# Design review: a nanobody against acetolactate synthase

Target, acetolactate synthase from Alphaproteobacteria (possibly a single domain): MALPSGRLVTFHDSIRDDAGETLRFRFLEPDLGMVVEFVPYASLEADMRFLCEIYALDRLDGAASTQIFISISDRPVEFGTQDPDAAQVFEAYRPEDGACIWEGF

Starting binder, a 116-residue nanobody, numbered sequentially: EVQLVESGGGLVQAGGSLGLSCSASGLISPAFFSGWYRQAPGKQREFVARISRLGGTRYADTVKGRFTISRDNAKNTVYLQMNSLKPEDTAVYYCSSTYTADFDYWGQGTLVTVSS

Predicted complex (target, then binder):
Amino acid sequence: MALPSGRLVTFHDSIRDDAGETLRFRFLEPDLGMVVEFVPYASLEADMRFLCEIYALDRLDGAASTQIFISISDRPVEFGTQDPDAAQVFEAYRPEDGACIWEGF
Amino acid sequence: EVQLVESGGGLVQAGGSLGLSCSASGLISPAFFSGWYRQAPGKQREFVARISRLGGTRYADTVKGRFTISRDNAKNTVYLQMNSLKPEDTAVYYCSSTYTADFDYWGQGTLVTVSS
Repeated sequence: MALPSGRLVTFHDSIRDDAGETLRFRFLEPDLGMVVEFVPYASLEADMRFLCEIYALDRLDGAASTQIFISISDRPVEFGTQDPDAAQVFEAYRPEDGACIWEGF
Repeated sequence: EVQLVESGGGLVQAGGSLGLSCSASGLISPAFFSGWYRQAPGKQREFVARISRLGGTRYADTVKGRFTISRDNAKNTVYLQMNSLKPEDTAVYYCSSTYTADFDYWGQGTLVTVSS
């Protein structure tokens, strides 16, 4: 998938947390470790908001009050595990009126 | 590894107040999100409140104005102050914390019972 910044990401998976009302959409960018050194965080957040609005909002499956997590990692990490060597950015959003409202504040 | 332990649950009369705590153990920075959820018998778990790393808070409409979430980063503890309690607030209350996109931690829950 092409991001507004011109970078490319690949969809990895989605995780529905039955207990927490959270939907996670996890993406991959192998060069992320280098990207985070040169790209302003505001641009990274804008790209993640784009993924939320373009990819995640159509896949809520009726859970409009759900918290949405968007992540980009440099490698696949098995859900339920931790990899301290993986580079990752992630943000949280709330769907509202066809947009993703940033909840990191 | 992180462990979350809730405390402060108990029996309280309607109109009363109760404070819940959620202590995190392990060497960790503040969670990206911490929150409280509740589940009454025979009902679905519902969101109550959450607090972000930067201190932003959100509340379910059913608790706005009555409940307050707060955090003490020095103690790795998240609080839920519950005021003006109603029988409908009776539930097991769970805390949750998110440190990465790959995993959430959950406590085992603490029971709150609000009598008429």

The site was a set of target strands bearing the aromatics F69 and F90, with R24, R26 and Q88 nearby. Binder CDR3 met those polar residues and the target loop around G80, CDR1 lay against the aromatics, and CDR2 reached the target's C-terminal tail, E103 to F105. All structures and binding outcomes here were computed, not measured. Every mutation is in the binder, and each mutant was built on the best design so far, the baseline.

Mutant 1 combined F33->E, L54->R and A101->L. F33 had packed on target Q67, F69 and A92, L54 on target F105, and A101 on target F90. All told, the mutant was predicted to bind more strongly, and it became the baseline. E33 hydrogen-bonded to target Q67, and R54 lay against target G104 and F105. L101 kept the backbone hydrogen bonds to target R24 and Q88 while extending its packing to R24, F69 and S71. Fuller packing plausibly helped, though no single mutation could be credited.

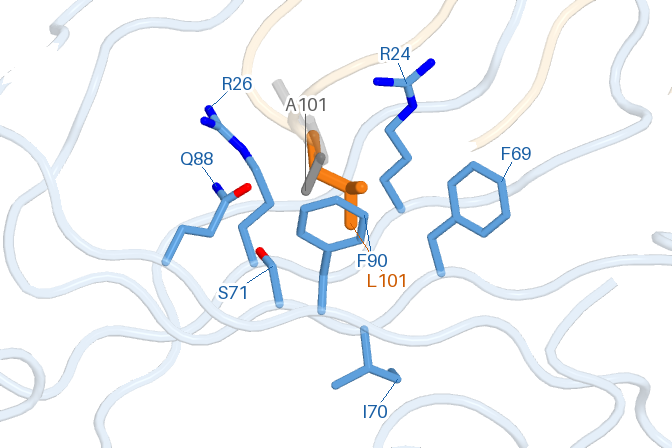
A101->L near target R24, F69, S71 and F90, with the old side chain gray, the new one orange and target residues blue. These views use one predicted model apiece and draw its polar contacts as dashes; the discussion ignores those that don't recur across predictions.

Mutant 2 was S52->N, replacing a CDR2 serine that rested on target F105. Predicted binding was better than the baseline's, and the mutation was kept. N52 only grazed target E103, so the contacts did not explain the gain.

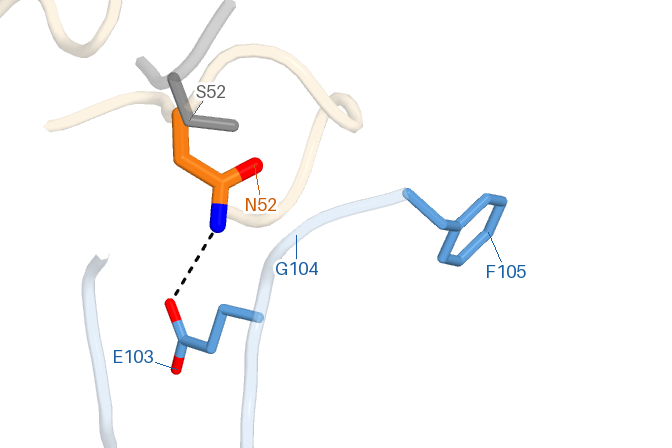
S52->N beside target E103, G104 and F105.

Mutant 3 carried F32->P, R58->D and F103->Y. F32 had packed on target F69, F90, E91 and A92, R58 had skirted target R94, and binder F103 had lain on target G80 and Q82. One would expect this mutant to bind far more weakly. It yielded no reliable model of the complex, and with all three CDRs altered, the cause was unresolved.

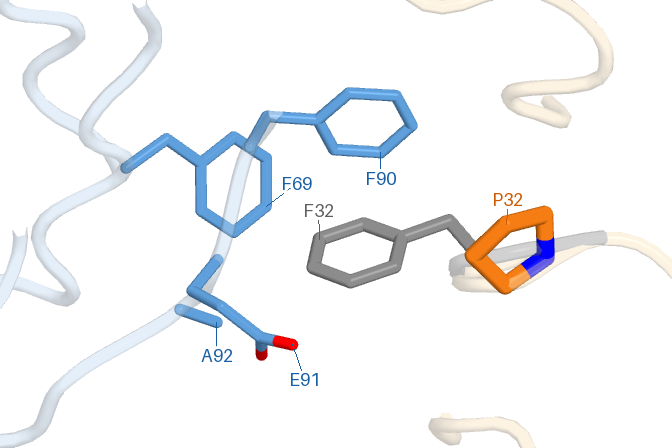
F32->P overlaid on the baseline pose, with target F69, F90, E91 and A92.

Mutant 4, E33->T, changed the residue that hydrogen-bonded to target Q67. It was predicted to bind far worse, with no dependable placement on the target. Threonine can also hydrogen-bond, but it is uncharged and may have been too short to reach the glutamine.

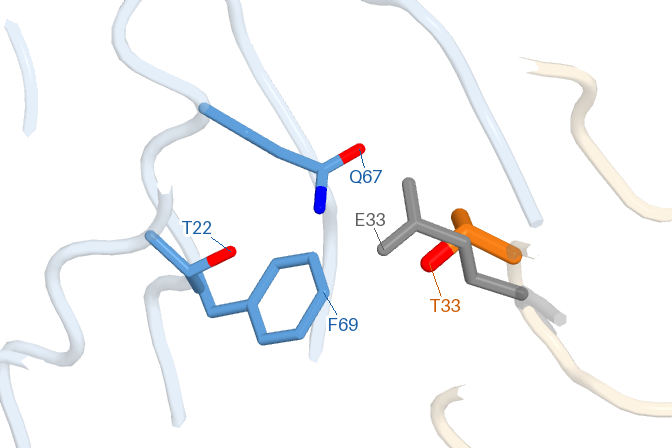
E33->T near target T22, Q67 and F69.

Mutant 5 joined F32->N, F103->S and D104->Q. The two phenylalanines had packed around target F90 and G80, respectively, and D104 had formed a salt bridge with target R24. The set was expected to lower affinity sharply, and its binding mode was uncertain. Removing two rings and a charge pair together probably cost too much.

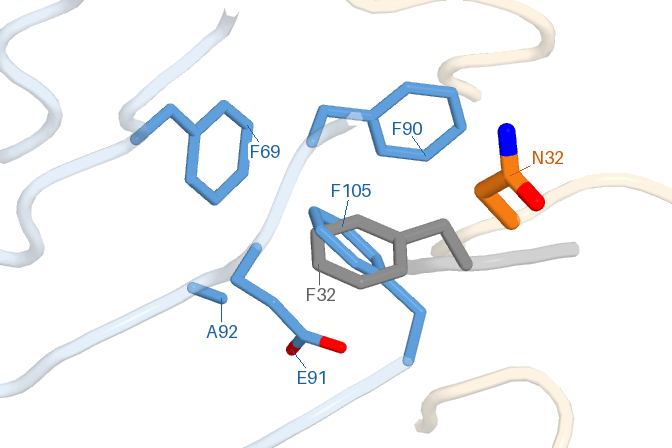
F32->N with target F69, F90, A92 and F105.

Mutant 6 was R58->Y, at an arginine that made only marginal contact with target R94. The modelled effect on binding was strongly detrimental, leaving no credible pose. So slight a contact could not explain this, but the positive charge may have suited the nearby target glutamates E21 and E103.

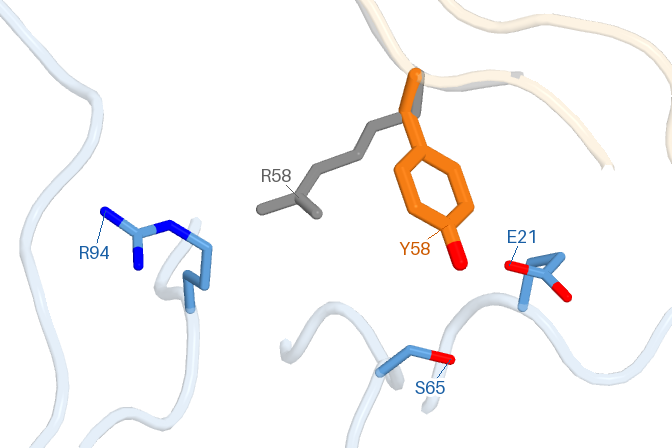
R58->Y overlaid on the baseline pose, with target E21, S65 and R94.

Mutant 7 paired R53->G with Y99->L. R53 had formed a salt bridge with target E91, while Y99 had brushed target F90. Overall, the mutant was predicted to bind far more weakly and could not be placed with confidence. The lost charge pair or a more flexible CDR2 could have been responsible, as could the loss of the tyrosine.

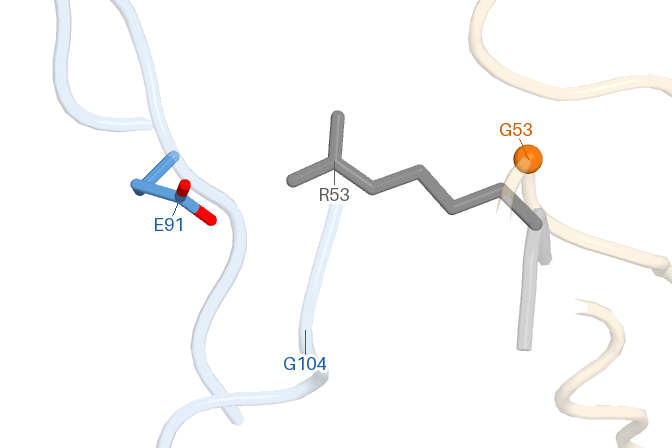
R53->G near target E91 and G104.

Mutant 8 comprised F32->I, N52->H and T98->H. F32 had covered the patch around target F90, whereas N52 and T98 had only light contact with target E103 and R24, respectively. Computed binding fell far below the baseline's, with no trustworthy pose. The two histidine rings may have been hard to accommodate, but none of the mutations was tested alone.

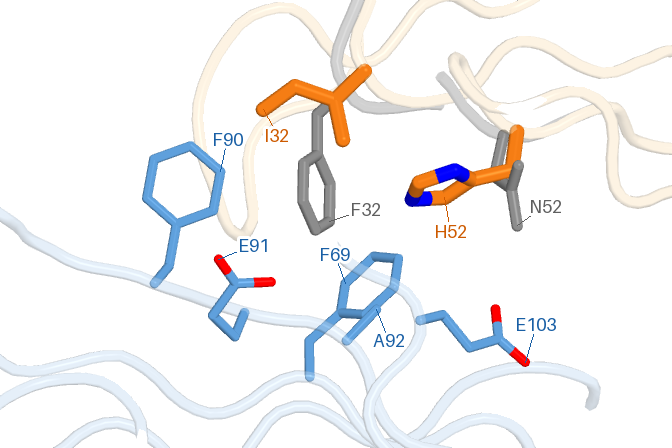
F32->I and N52->H overlaid on the baseline pose, with target F69, F90 and E103.

Mutant 9 introduced R50->Y, R58->Y and F103->I. R50 had paired with target E21 and packed on Q67, R58 had been close to target R94, and binder F103 had rested on target G80 and Q82. Much weaker binding was expected, and no convincing complex emerged. R58->Y had done as badly alone, so little could be learned about the other two mutations.

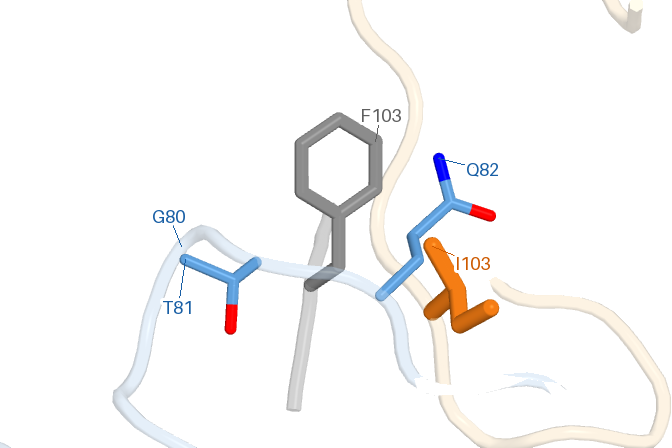
F103->I overlaid on the baseline pose, with target G80, T81 and Q82.

Mutant 10 restored two starting residues through E33->F and L101->A. E33 had hydrogen-bonded to target Q67, and L101 had packed on target F69, S71 and F90. The mutant was predicted to bind worse. F33 regained its original packing but offered no side-chain hydrogen bond, and A101 kept its backbone bonds but packed only on target F90. This supported E33 and L101 as a pair without separating their contributions.

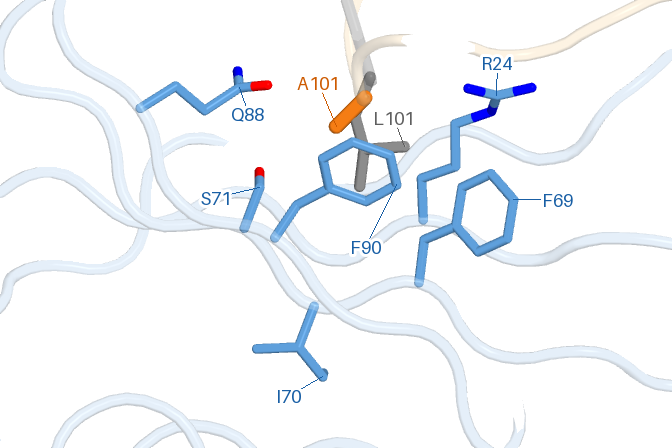
L101->A among target R24, F69, S71, Q88 and F90.

Mutant 11, D104->N, altered the aspartate that formed a salt bridge with target R24. It was expected to reduce affinity greatly, and the pose became unreliable. Asparagine is nearly the same size and shape as aspartate, which pointed to the negative charge as the important feature.

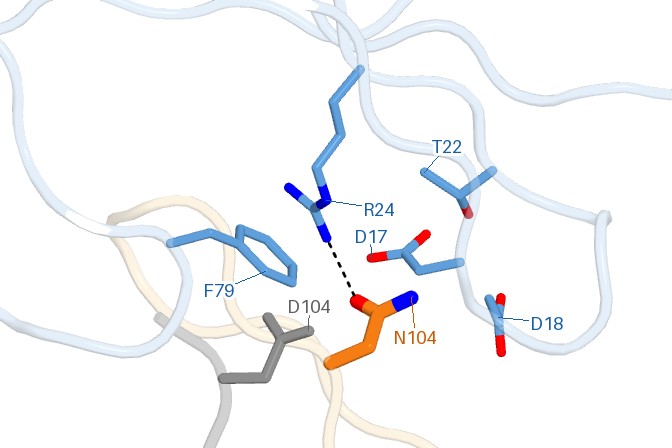
D104->N near target D17, D18 and R24.

Mutant 12 was F32->P alone, replacing the ring that lay on target F69, F90, E91 and A92. The predicted effect on binding was favorable, and this became the baseline. P32 packed on target F90 and F105. Binder E33 traded its bond to target Q67 for contact with F105, N52 bonded to the backbone of target G104, and R50 moved from target E21 and Q67 to T22. Proline may have stiffened CDR1 and let the target's tail settle closer. In hindsight, mutant 3 probably suffered from its other mutations.

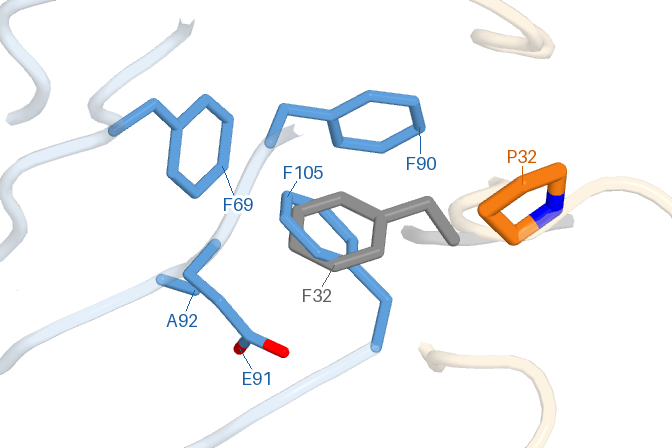
F32->P with target F69, F90, A92 and F105.

Mutant 13 repeated R58->Y on the new baseline, where R58 formed salt bridges with target E21 and E103, hydrogen-bonded to T66 and packed on Q67. On balance, it was predicted to bind far more weakly. Y58 merely packed on target E103, and binder P32 lost both its contacts. A neutral ring apparently could not replace a cation between two carboxylates.

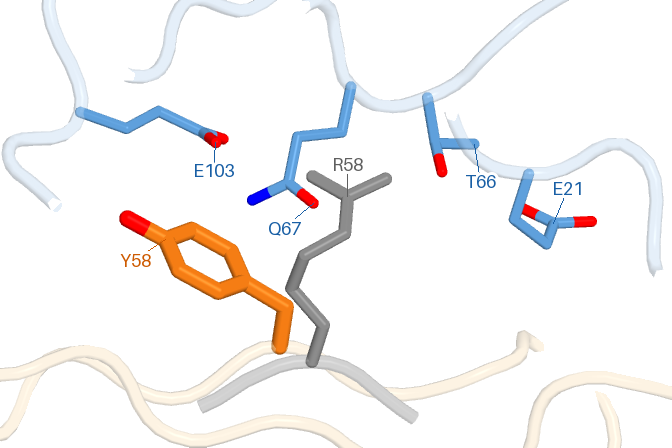
R58->Y among target E21, T66, Q67 and E103.

Mutant 14 combined T98->I and L101->M in CDR3. T98 had scarcely reached target R24, while L101 had packed on target F69, S71 and F90. Modelled binding surpassed the baseline's, and both mutations were carried forward. I98 packed on target F69, and M101 added packing on target R24 and Q88 while keeping its backbone bonds. Binder E33 and R50 also recovered their links to target Q67 and E21, respectively. The two nonpolar side chains likely fitted the aromatic patch more closely, though their shares were unknown.

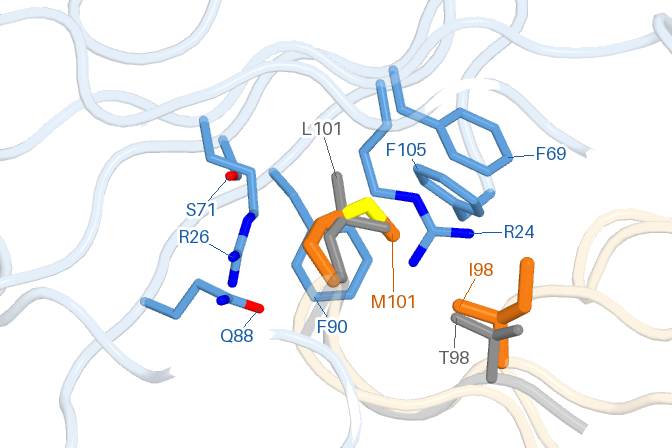
T98->I and L101->M against target R24, F69, S71, Q88 and F90.

Mutant 15, I98->L, swapped the isoleucine on target F69 for its isomer. Weaker binding than the baseline's was expected. L98 touched both target F69 and F90, but binder E33 lost its hydrogen bond to target Q67. The different branching may have disturbed neighboring residues, offsetting the extra packing.

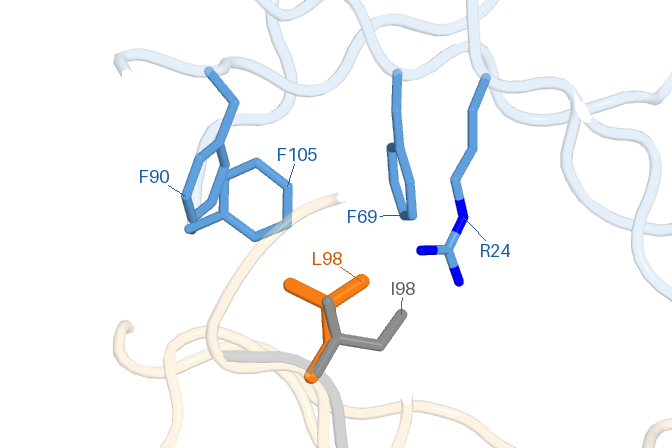
I98->L near target R24, F69, F90 and F105.

Mutant 16 was R54->F, at an arginine that hydrogen-bonded to the backbone of target E103 and packed on F105. It was predicted to bind far worse. F54 still packed on target G104 and F105 but could not donate that bond. The acidic tail seemed to favor a positive hydrogen-bond donor over a purely nonpolar group.

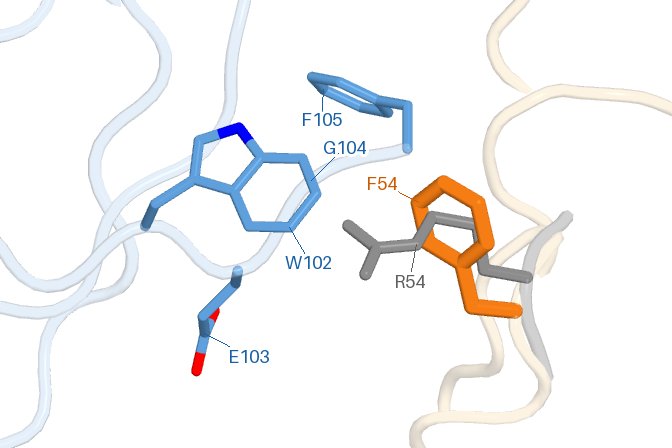
R54->F beside target W102, E103, G104 and F105.

Mutant 17 was R58->D, where R58 now packed on target T66 and sat near the like-charged R94. The mutation was expected to lower affinity substantially. D58 held no stable contact, and binder R50 and R54 lost their bonds to target E21 and E103, respectively. Pairing with R94 might have seemed attractive, but the surrounding glutamates probably mattered more, consistent with both tyrosine results.

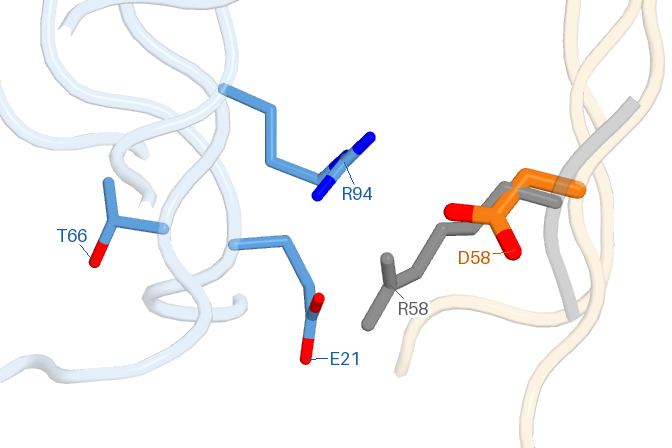
R58->D near target E21, T66 and R94.

The best design overall was mutant 14, which differed from the start by F32->P, F33->E, S52->N, L54->R, T98->I and A101->M. It was predicted to bind far better than the starting nanobody, with a confidently modelled interface.

Final sequence: EVQLVESGGGLVQAGGSLGLSCSASGLISPAPESGWYRQAPGKQREFVARINRRGGTRYADTVKGRFTISRDNAKNTVYLQMNSLKPEDTAVYYCSSIYTMDFDYWGQGTLVTVSS

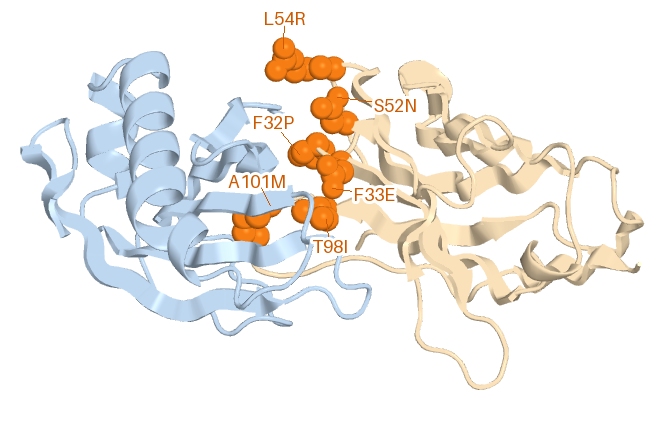
The final complex, with the target pale blue, the binder pale orange and the side chains changed from the start as orange spheres.

The predictions favored a nonpolar center with well-matched charges around it. Against target F69 and F90, the preferred binder residues were proline at 32, isoleucine at 98 and a long, flexible methionine at 101, whose backbone bonded to target R24 and Q88. Binder E33 supplied a long polar side chain for target Q67. In CDR3, D104 paired with target R24 and the never-mutated D102 with target R26, while F103 and Y105 met the target loop from G80 to Q82. In CDR2, the predictions favored R54 and R58 toward the acidic region around target E21 and E103, with R50 bridging both glutamates and N52 bonding to the tail's backbone. They argued against neutralizing binder D104, shortening E33 to threonine, putting leucine at 98, or replacing R54 with an aromatic or R58 with an aromatic or acid, even when an arginine's modelled contacts looked sparse.